Ranking nanobody variants against prefoldin subunit beta

Target, archaeal prefoldin subunit beta: MSSNQQIPPLVQEQLAKLQQTQQNLQSILAQKQQLEFDKLETEKALEELQKANDDDMVFKHAGTILIKSNKKDLIEELDEKKELAKTKASLLTKQEERLKITLKEGETKIQEMIKNQSVAGTQQPQHDEPRK

Starting nanobody, numbered sequentially along the chain: EVQLVESGGGVVQPGGSLRLSCAASGFTSNILLMYWYRQAAGIERELIASIGFGGLTSYVDSVKGRFTISRDNSENTMYLQMNSLRAEDTGLYYCTAFIVPDAGVQGKIAEYWGQGTLVTVSS

This is the structural model for those sequences.
Amino acid sequence: MSSNQQIPPLVQEQLAKLQQTQQNLQSILAQKQQLEFDKLETEKALEELQKANDDDMVFKHAGTILIKSNKKDLIEELDEKKELAKTKASLLTKQEERLKITLKEGETKIQEMIKNQSVAGTQQPQHDEPRK
Amino acid sequence: EVQLVESGGGVVQPGGSLRLSCAASGFTSNILLMYWYRQAAGIERELIASIGFGGLTSYVDSVKGRFTISRDNSENTMYLQMNSLRAEDTGLYYCTAFIVPDAGVQGKIAEYWGQGTLVTVSS
């Protein structure tokens, strides 16, 4: 049977920060996954467009409708989309690395607080502690 | 509702190995941090190893190089591989975790403890 123990307020604060950091990291990882799907879709479209004749009628999605375009313009548009995706991926990777560092720092801080509480927490003279 | 269940304890000779498991259930969010504690007779519990969500591990000096902590986030299970066991490793091993039982935004994190699994190292 698992037991629940009250968490000291300072530890609770650090745990809440850790939870927020973990949620932010999960959001970034989800965005990277979606971006990867978008990149693959763009690359497939470029591959198929390269096979088309220059005069072929082509269309692009605009929400729920199709808009007429041409091979040259659509290739340029997809190449720009691909370049923007590279920039976004770089930014997401930098954000991921920052969040991983913050996560490590938070985990280490909580581990130290737990270790210190385990040694000193059974003898807590807080109401007798001198003010500084 | 939240439960931590340890297993894998037993009797082993010095130099032997054991693998402890801790299965966590009864919640819908993520486990933030997981820890192994041990308690030998007449001694207060000591933290021996910890593992974070991203796999960051920490060990006390007395077990470094001999014990390995790991976790499987998809099964909410933590493991402690204990090698080169010594008589001093004898004790009751507890699993603990900081868990948000419901999918909440913040401030509802609680610490949970298992009931322990006994490890005896004797010749």
């Amino acid at each position: 049977m698992s037991s629940n123990q009250q968490i000291p307020p300072l530890v609770q604060e650090q745990l809440a920060k850790l939870q927020q950091t973990q949620q932010n990291l999960q959001s970034i990882l989800a965005q990277k996954q979606q971006l990867e799907f978008d990149k693959l879709e763009t690359e497939k479209a470029l591959e198929e467009l390269q096979k088309a004749n220059d005069d072929d009628m082509v269309f692009k999605h605009a929400g729920t409708i199709l808009i007429k375009s041409n091979k040259k313009d659509l290739i340029e548009e997809l190449d720009e989309k691909k370049e923007l995706a590279k920039t976004k991926a770089s930014l997401l990777t930098k954000q991921e690395e920052r969040l991983k560092i913050t996560l490590k720092e938070g985990e280490t801080k909580i581990q130290e607080m737990i270790k210190n509480q385990s040694v000193a927490g059974t003898q807590q003279p807080q109401h007798d502690e001198p003010r500084k | 509702e939240v439960q931590l269940v340890e297993s894998g304890g037993g009797v082993v000779q010095p130099g032997g190995s054991l693998r402890l498991s801790c299965a966590a259930s009864g919640f819908t969010s993520n486990i933030l941090l997981m820890y192994w504690y041990r308690q030998a007779a007449g001694i207060e519990r000591e933290l021996i190893a910890s593992i974070g969500f991203g796999g960051l591990t920490s060990y006390v000096d007395s077990v470094k190089g001999r014990f390995t902590i790991s976790r499987d986030n998809s099964e909410n299970t933590m493991y402690l591989q204990m090698n080169s066991l010594r008589a001093e490793d004898t004790g009751l091993y507890y699993c603990t975790a900081f868990i948000v039982p419901d999918a909440g935004v913040q401030g509802k994190i609680a610490e949970y403890w298992g009931q322990g699994t006994l490890v005896t190292v004797s010749s």

All structures and outcomes here are computed predictions that have not been tested by experiment.

1. Q: With the starting nanobody as the baseline, is L32M+S58E expected to enhance or reduce affinity? A: It is expected to reduce it. In the baseline, binder L32 in CDR1 rests against target Q19, and binder S58 in CDR2 just grazes target Q111. The variant cannot be placed reliably on the target, so there are no new contacts to explain the loss, and neither mutation can be blamed alone. The baseline stays.

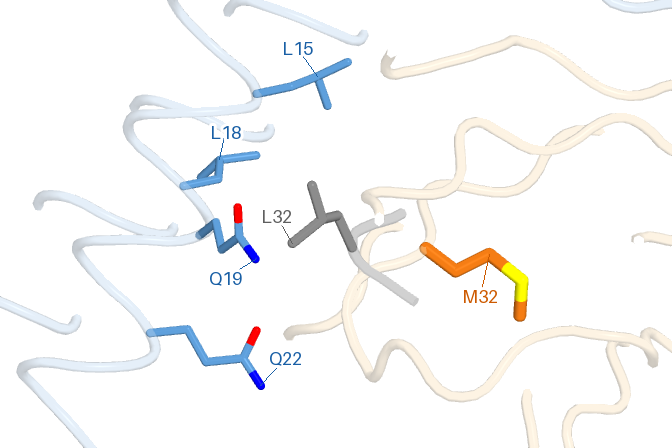
L32M is shown with the old side chain in gray, the new one in orange, and target L15, L18, Q19 and Q22 in blue. Throughout, dashed lines are the polar contacts of just the one model drawn; the text counts only contacts that most of the models share.

2. Q: Is L56T likely to harm binding? A: No, it is likely beneficial. Binder L56 in CDR2 lies against target K104 and E107. Threonine gives up K104 but stays against E107, hydrogen-bonds to it, and adds backbone hydrogen bonds with target E107 and Q111. A small polar side chain probably suits this charged patch better than leucine does. Elsewhere, binder N30 gains contact with target Q22, and binder L33 and S58 with target Q111, while two backbone bonds to target S3 and Q5 disappear. L56T enters the baseline.

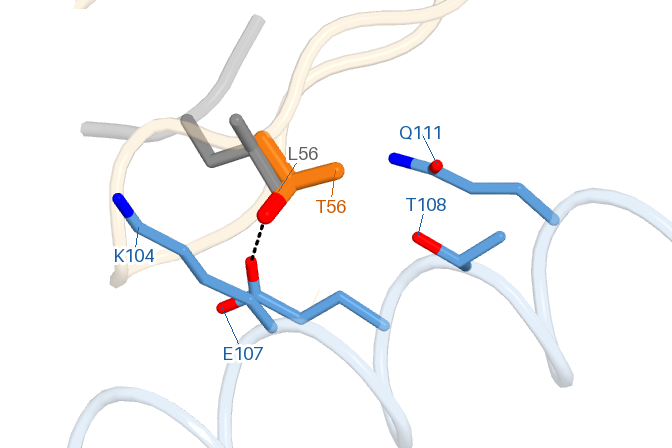
L56T is shown with target K104, E107, T108 and Q111.

3. Q: True or false: Y35F is predicted to cost the nanobody some binding. A: False; it gains predicted binding. Binder residue 35 in CDR1 sits against target I114 with either ring, so the contacts alone do not explain the gain. The mutation removes only a hydroxyl, and a plausible inference is that a wholly nonpolar side chain is more comfortable beside isoleucine. Y35F is carried forward.

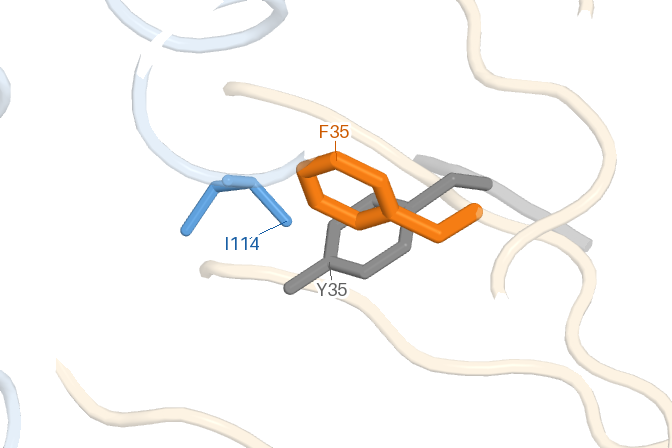
Y35F is shown beside target I114.

4. Q: After N30T+L33S, is the nanobody predicted to bind more or less avidly? A: Far less avidly, it seems. In the baseline's CDR1, N30 touches target Q22, while binder L33 nestles among target L18, E107, I110 and Q111. No dependable arrangement emerges for the variant. Small, polar serine probably cannot fill the leucine's place, although the effect of N30T cannot be separated out. Neither mutation is kept.

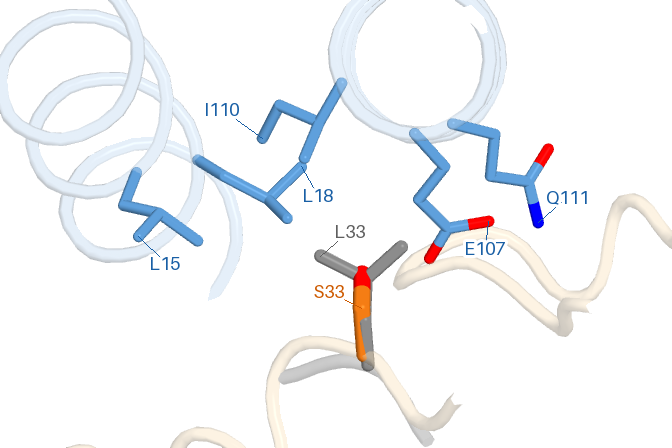
L33S is shown with target L15, L18, E107, I110 and Q111, with the variant laid onto the baseline's pose.

5. Q: Is N30Y+V100T predicted to be harmful or helpful? A: Neither, apparently. Tyrosine at binder position 30 meets target Q22 as asparagine does, and threonine at binder position 100 in CDR3 keeps valine's contact with target Q19. Threonine and valine have similar branched shapes, which may ease that exchange. New contacts from binder L32 to target L18, and from binder K108 and I109 to target Q12, bring no clear benefit. The baseline is unchanged.

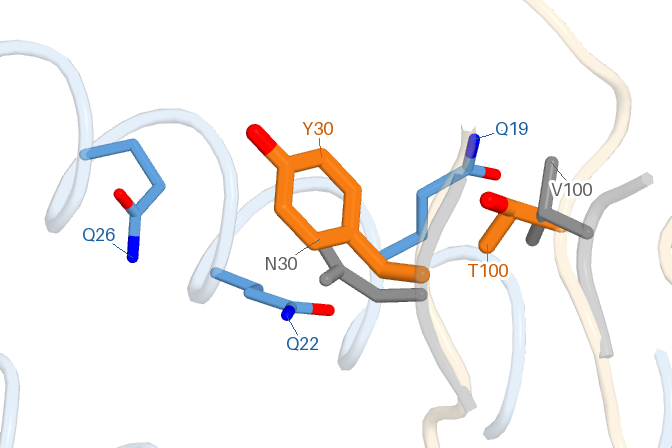
N30Y+V100T is shown with target Q19, Q22 and Q26.

6. Q: Up, down or flat: where does predicted binding go with S50N+E111Y? A: Down. In CDR2, binder N50 keeps serine's hydrogen bond to target Q111 and adds close contact with it. In CDR3, binder E111 only skims target Q5 and I7, whereas tyrosine leans on target I7 and T122. However, binder L47 and Y59 lose their contacts with target K115, and binder S58 loosens from target Q111. The larger side chains may gain locally at their neighbours' expense. The pair is dropped.

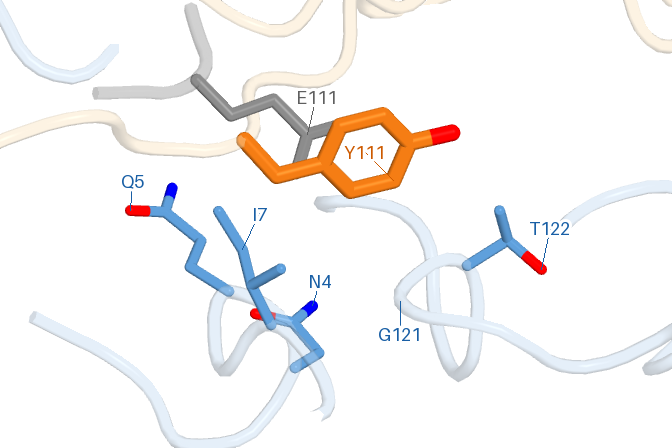
E111Y is shown with target N4, Q5, I7, G121 and T122.

7. Q: Is A110E expected to enhance or reduce affinity? A: It is expected to do neither. Binder residue 110 in CDR3 only brushes target I7, whether it is alanine or glutamate, which suggests that the added charge sits at the margin of the interface. Binder L33 loses contact with target E107 without evident cost. The baseline keeps alanine.

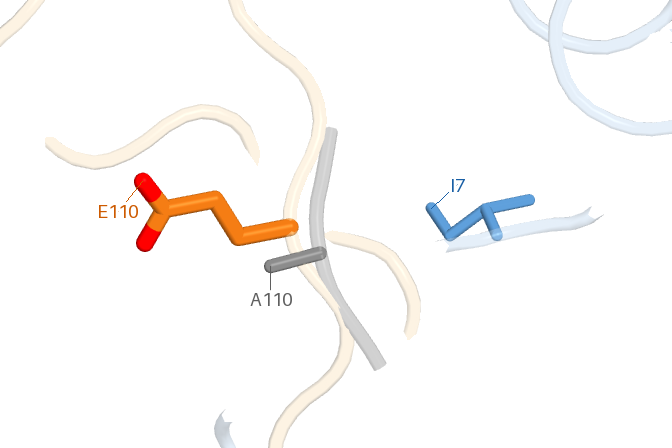
A110E is shown near target I7.

8. Q: Is F35L likely to harm binding? A: No, it is likely neutral. Leucine at binder position 35 takes over phenylalanine's contact with target I114, although binder L33 slips away from target L18, E107 and I110. Read alongside Y35F, this suggests that nonpolar character matters more here than an aromatic ring. Phenylalanine remains in the baseline.

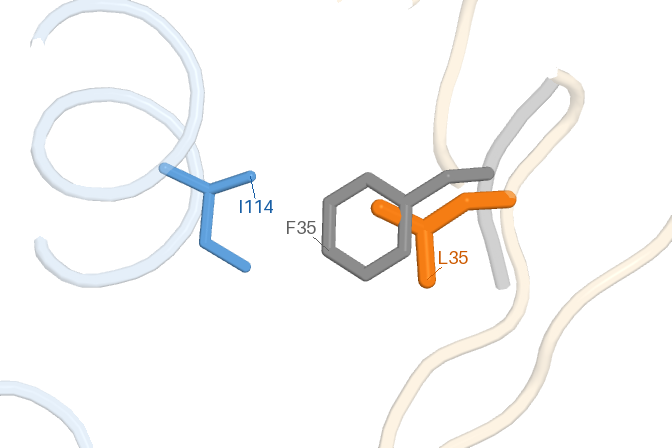
F35L is shown beside target I114.

9. Q: True or false: S50Y+F98M is predicted to cost the nanobody some binding. A: True, and the predicted loss is large. In the baseline, binder S50 hydrogen-bonds to target Q111, and binder F98 in CDR3 bridges the hydrophobic target residues I7, L15 and I114. The variant's placement is too uncertain to read contacts from. Tyrosine may crowd the serine's site, or flexible methionine may replace the broad ring poorly, but the pair leaves the cause open. Both mutations are set aside.

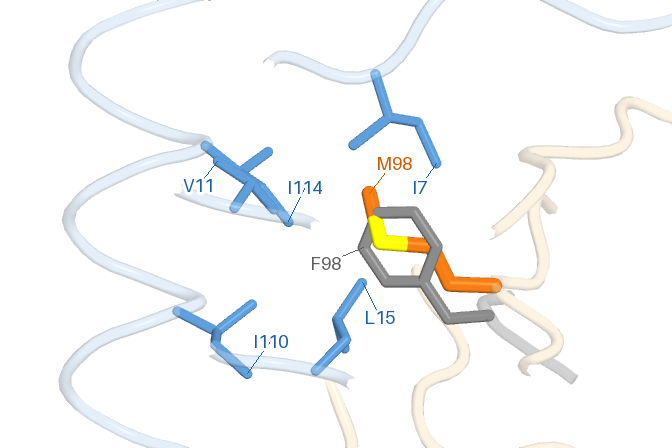
F98M is shown with target I7, V11, L15, I110 and I114.

10. Q: After S29G+F53I, is the nanobody expected to bind more or less avidly? A: More avidly, it seems. Binder residue 29 in CDR1 has no lasting target contact before or after. In CDR2, binder I53 keeps phenylalanine's contact with target Q22 and its backbone hydrogen bond with target E107, and also reaches the nonpolar target L103. Binder V105 and Q106 gain hydrogen bonds to target Q19 and Q23, respectively. Isoleucine may fit better, but glycine could also help by letting CDR1 bend differently. Both mutations join the baseline.

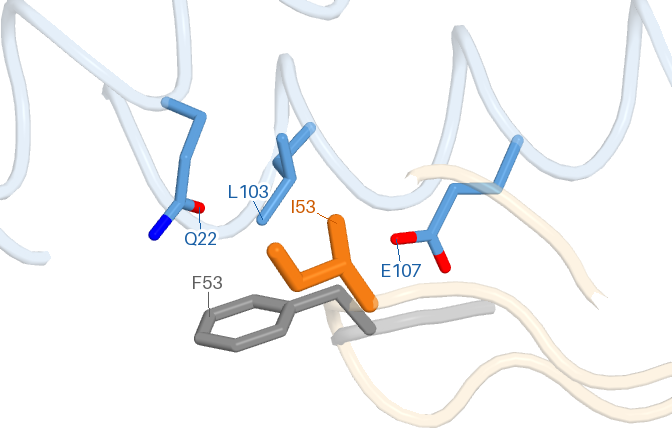
F53I is shown with target Q22, L103 and E107.

11. Q: Is G54S predicted to be harmful or helpful? A: Apparently neither. Binder G54 in CDR2 makes a backbone hydrogen bond with target E107. Serine preserves it, adds a side-chain bond to the same glutamate and touches target L103. Binder F98 also gains target V11, but binder K64 comes close to target K115. Repulsion between these two positive charges might offset the gains. Glycine stays.

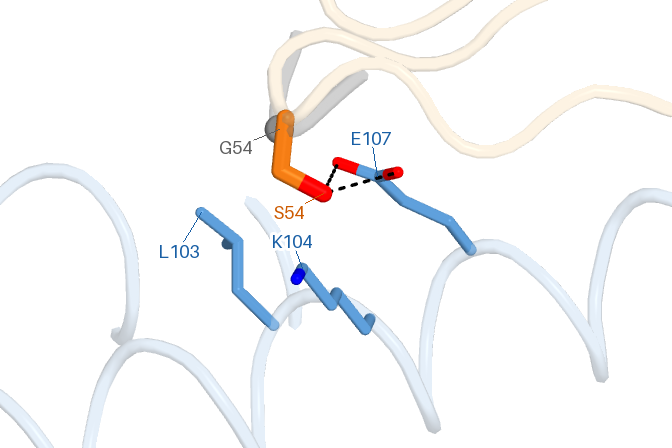
G54S is shown with target L103, K104 and E107.

12. Q: Up, down or flat: how does T57S move predicted binding? A: Flat. Binder residue 57 in CDR2 makes only glancing contact with target Q111 in both forms. Serine keeps the hydroxyl and sheds a methyl group that seems to do little for the interface. The baseline retains threonine.

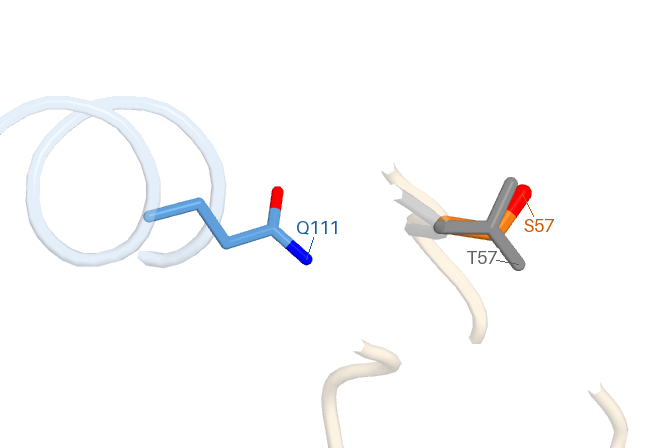
T57S is shown near target Q111.

13. Q: Is L32R expected to enhance or reduce affinity? A: It is expected to reduce it greatly. Binder L32 lies against target L15 and Q19. Arginine leaves both, instead forming a hydrogen bond with target Q22, a contact with target L103 and a salt bridge with target E107. Meanwhile, binder L33 loses target L18, binder I53 loses target Q22 and L103, and binder K64 nears the like-charged target K115. The new polar bonds probably cannot repay the disrupted packing and the cost of partly burying a charge. Leucine stays.

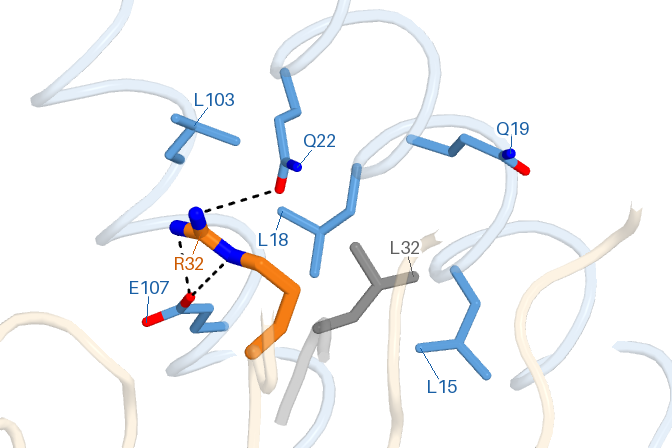
L32R is shown with target L15, L18, Q19, Q22, L103 and E107.

14. Q: Is G52A likely to harm binding? A: No, it is likely neutral. Binder G52 in CDR2 scarcely reaches target E107 and Q111, while alanine's methyl group brings firmer contact with E107. In exchange, binder I53 loses target L103 and its backbone bond with E107, and binder L33 loses target L18. This looks like an even trade, and the mutation is not kept.

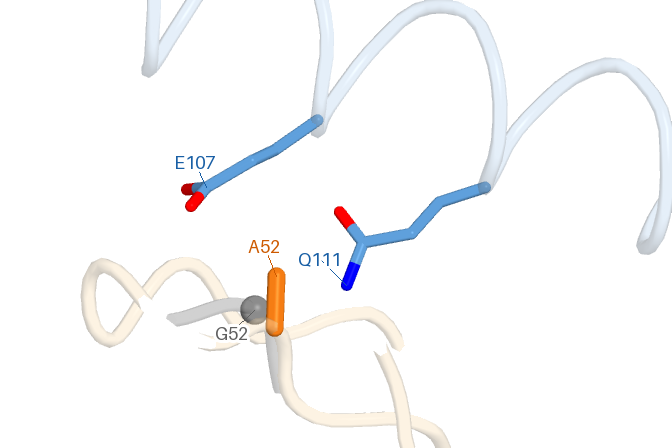
G52A is shown with target E107 and Q111.

15. Q: True or false: G52A+V105I is predicted to cost the nanobody some binding. A: False; predicted binding is retained. The contacts gained and lost with G52A alone recur. In CDR3, binder V105 has a backbone hydrogen bond with target Q19, whereas the larger isoleucine merely grazes that residue. Since G52A is neutral alone, V105I appears to matter little in this setting. The baseline stands.

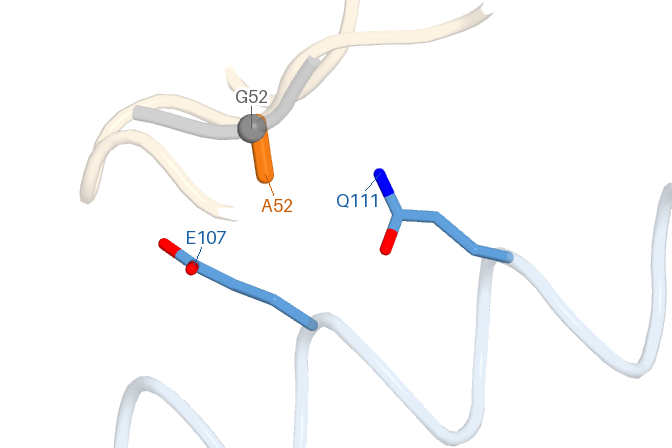
G52A, as part of G52A+V105I, is shown with target E107 and Q111.

16. Q: After E111H, is the nanobody predicted to bind more or less avidly? A: Apparently neither; modelled binding looks unchanged. Histidine at binder position 111 keeps glutamate's contact with target I7 and adds a hydrogen bond between its backbone and that of target Q5. Removing the negative charge and pairing with this target loop seem to offer little net advantage. Glutamate remains.

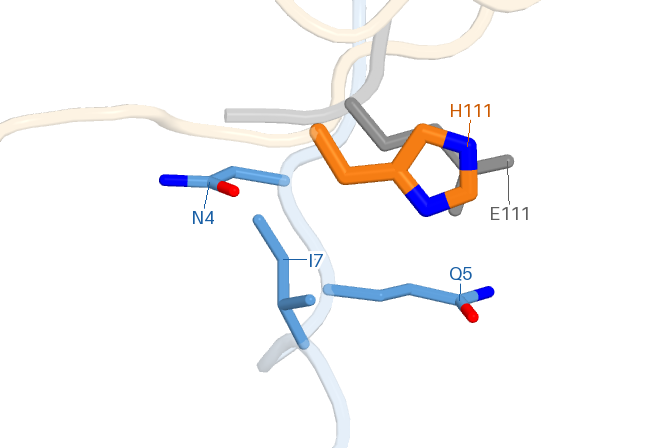
E111H is shown with target N4, Q5 and I7.

17. Q: Is L32V+T56N predicted to be harmful or helpful? A: Harmful, apparently. Binder V32 keeps leucine's contacts with target L15 and Q19 and adds target L18. Binder N56 retains the backbone bonds but trades threonine's side-chain bond to target E107 for bonds to target T108 and Q111. Binder N30 and S50 gain contacts, yet binder L33, I53 and S58 lose their packing with target L18, L103 and Q111, respectively. These losses may outweigh the gains, though neither mutation can be singled out. The pair is not kept.

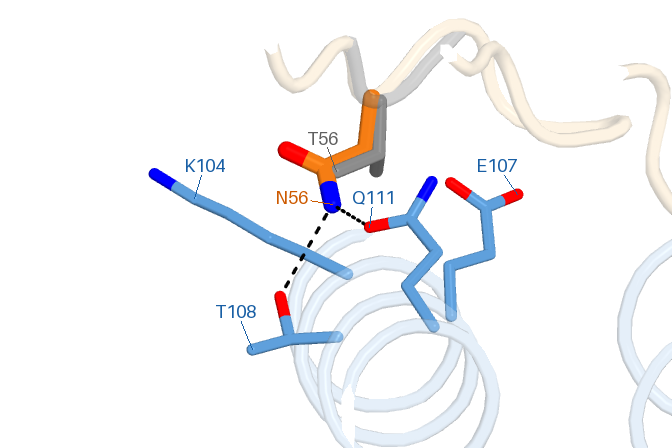
T56N is shown with target K104, E107, T108 and Q111, with the old binder laid onto the new pose.

18. Q: Up, down or flat: what does V100P do to predicted binding? A: Flat. Proline at binder position 100 rests against target Q19 as valine does. Binder V105 and Q106 lose their contacts with that glutamine, and the bond from Q106 to target Q23 goes too, while binder K108 gains target Q12. Proline's rigid ring may reshape CDR3, but these particular contacts seem replaceable. Valine stays.

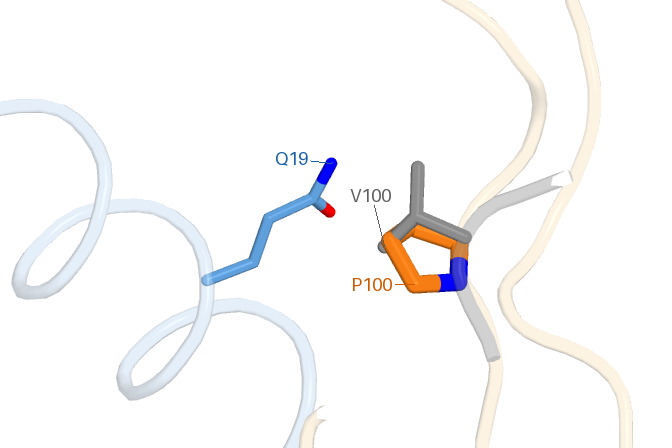
V100P is shown beside target Q19.

The best design overall is variant 10, which carries S29G+Y35F+F53I+L56T relative to the start. It is predicted to bind far better than the starting nanobody, with moderate confidence in the modelled interface.

Its sequence: EVQLVESGGGVVQPGGSLRLSCAASGFTGNILLMFWYRQAAGIERELIASIGIGGTTSYVDSVKGRFTISRDNSENTMYLQMNSLRAEDTGLYYCTAFIVPDAGVQGKIAEYWGQGTLVTVSS

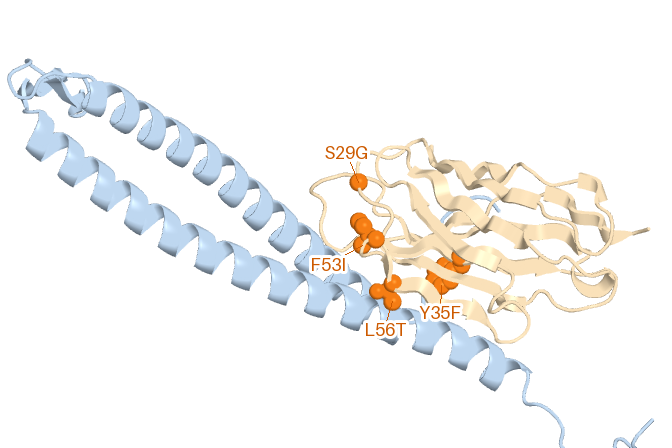
The whole final complex is shown with the target in pale blue, the binder in pale orange and the side chains that differ from the start as orange spheres.

Against this target, the predictions favor nonpolar side chains laid across the helices. Binder L32 and I109 cover target L15 and Q19, binder L33 meets target L18 and I110, and binder F98 spans target I7, L15 and I114. Binder position 35 does better with phenylalanine or leucine than with tyrosine beside target I114. Binder I53, favored together with G29, reaches target Q22 and L103.

They also favor small CDR2 residues that hydrogen-bond to target E107 and Q111, namely binder S50, G54 and especially T56. Binder positions 52, 54, 57, 100, 110 and 111 each tolerate a single substitution without a clear gain.

The predictions argue most directly against arginine at binder position 32. Serine at 33, larger residues at 50, asparagine at 56 and methionine at 98 also call for caution, although each appears only alongside another mutation. Extra hydrogen bonds or a salt bridge do not reliably improve predicted binding, particularly when they come at the expense of the packing around binder positions 32, 33 and 53.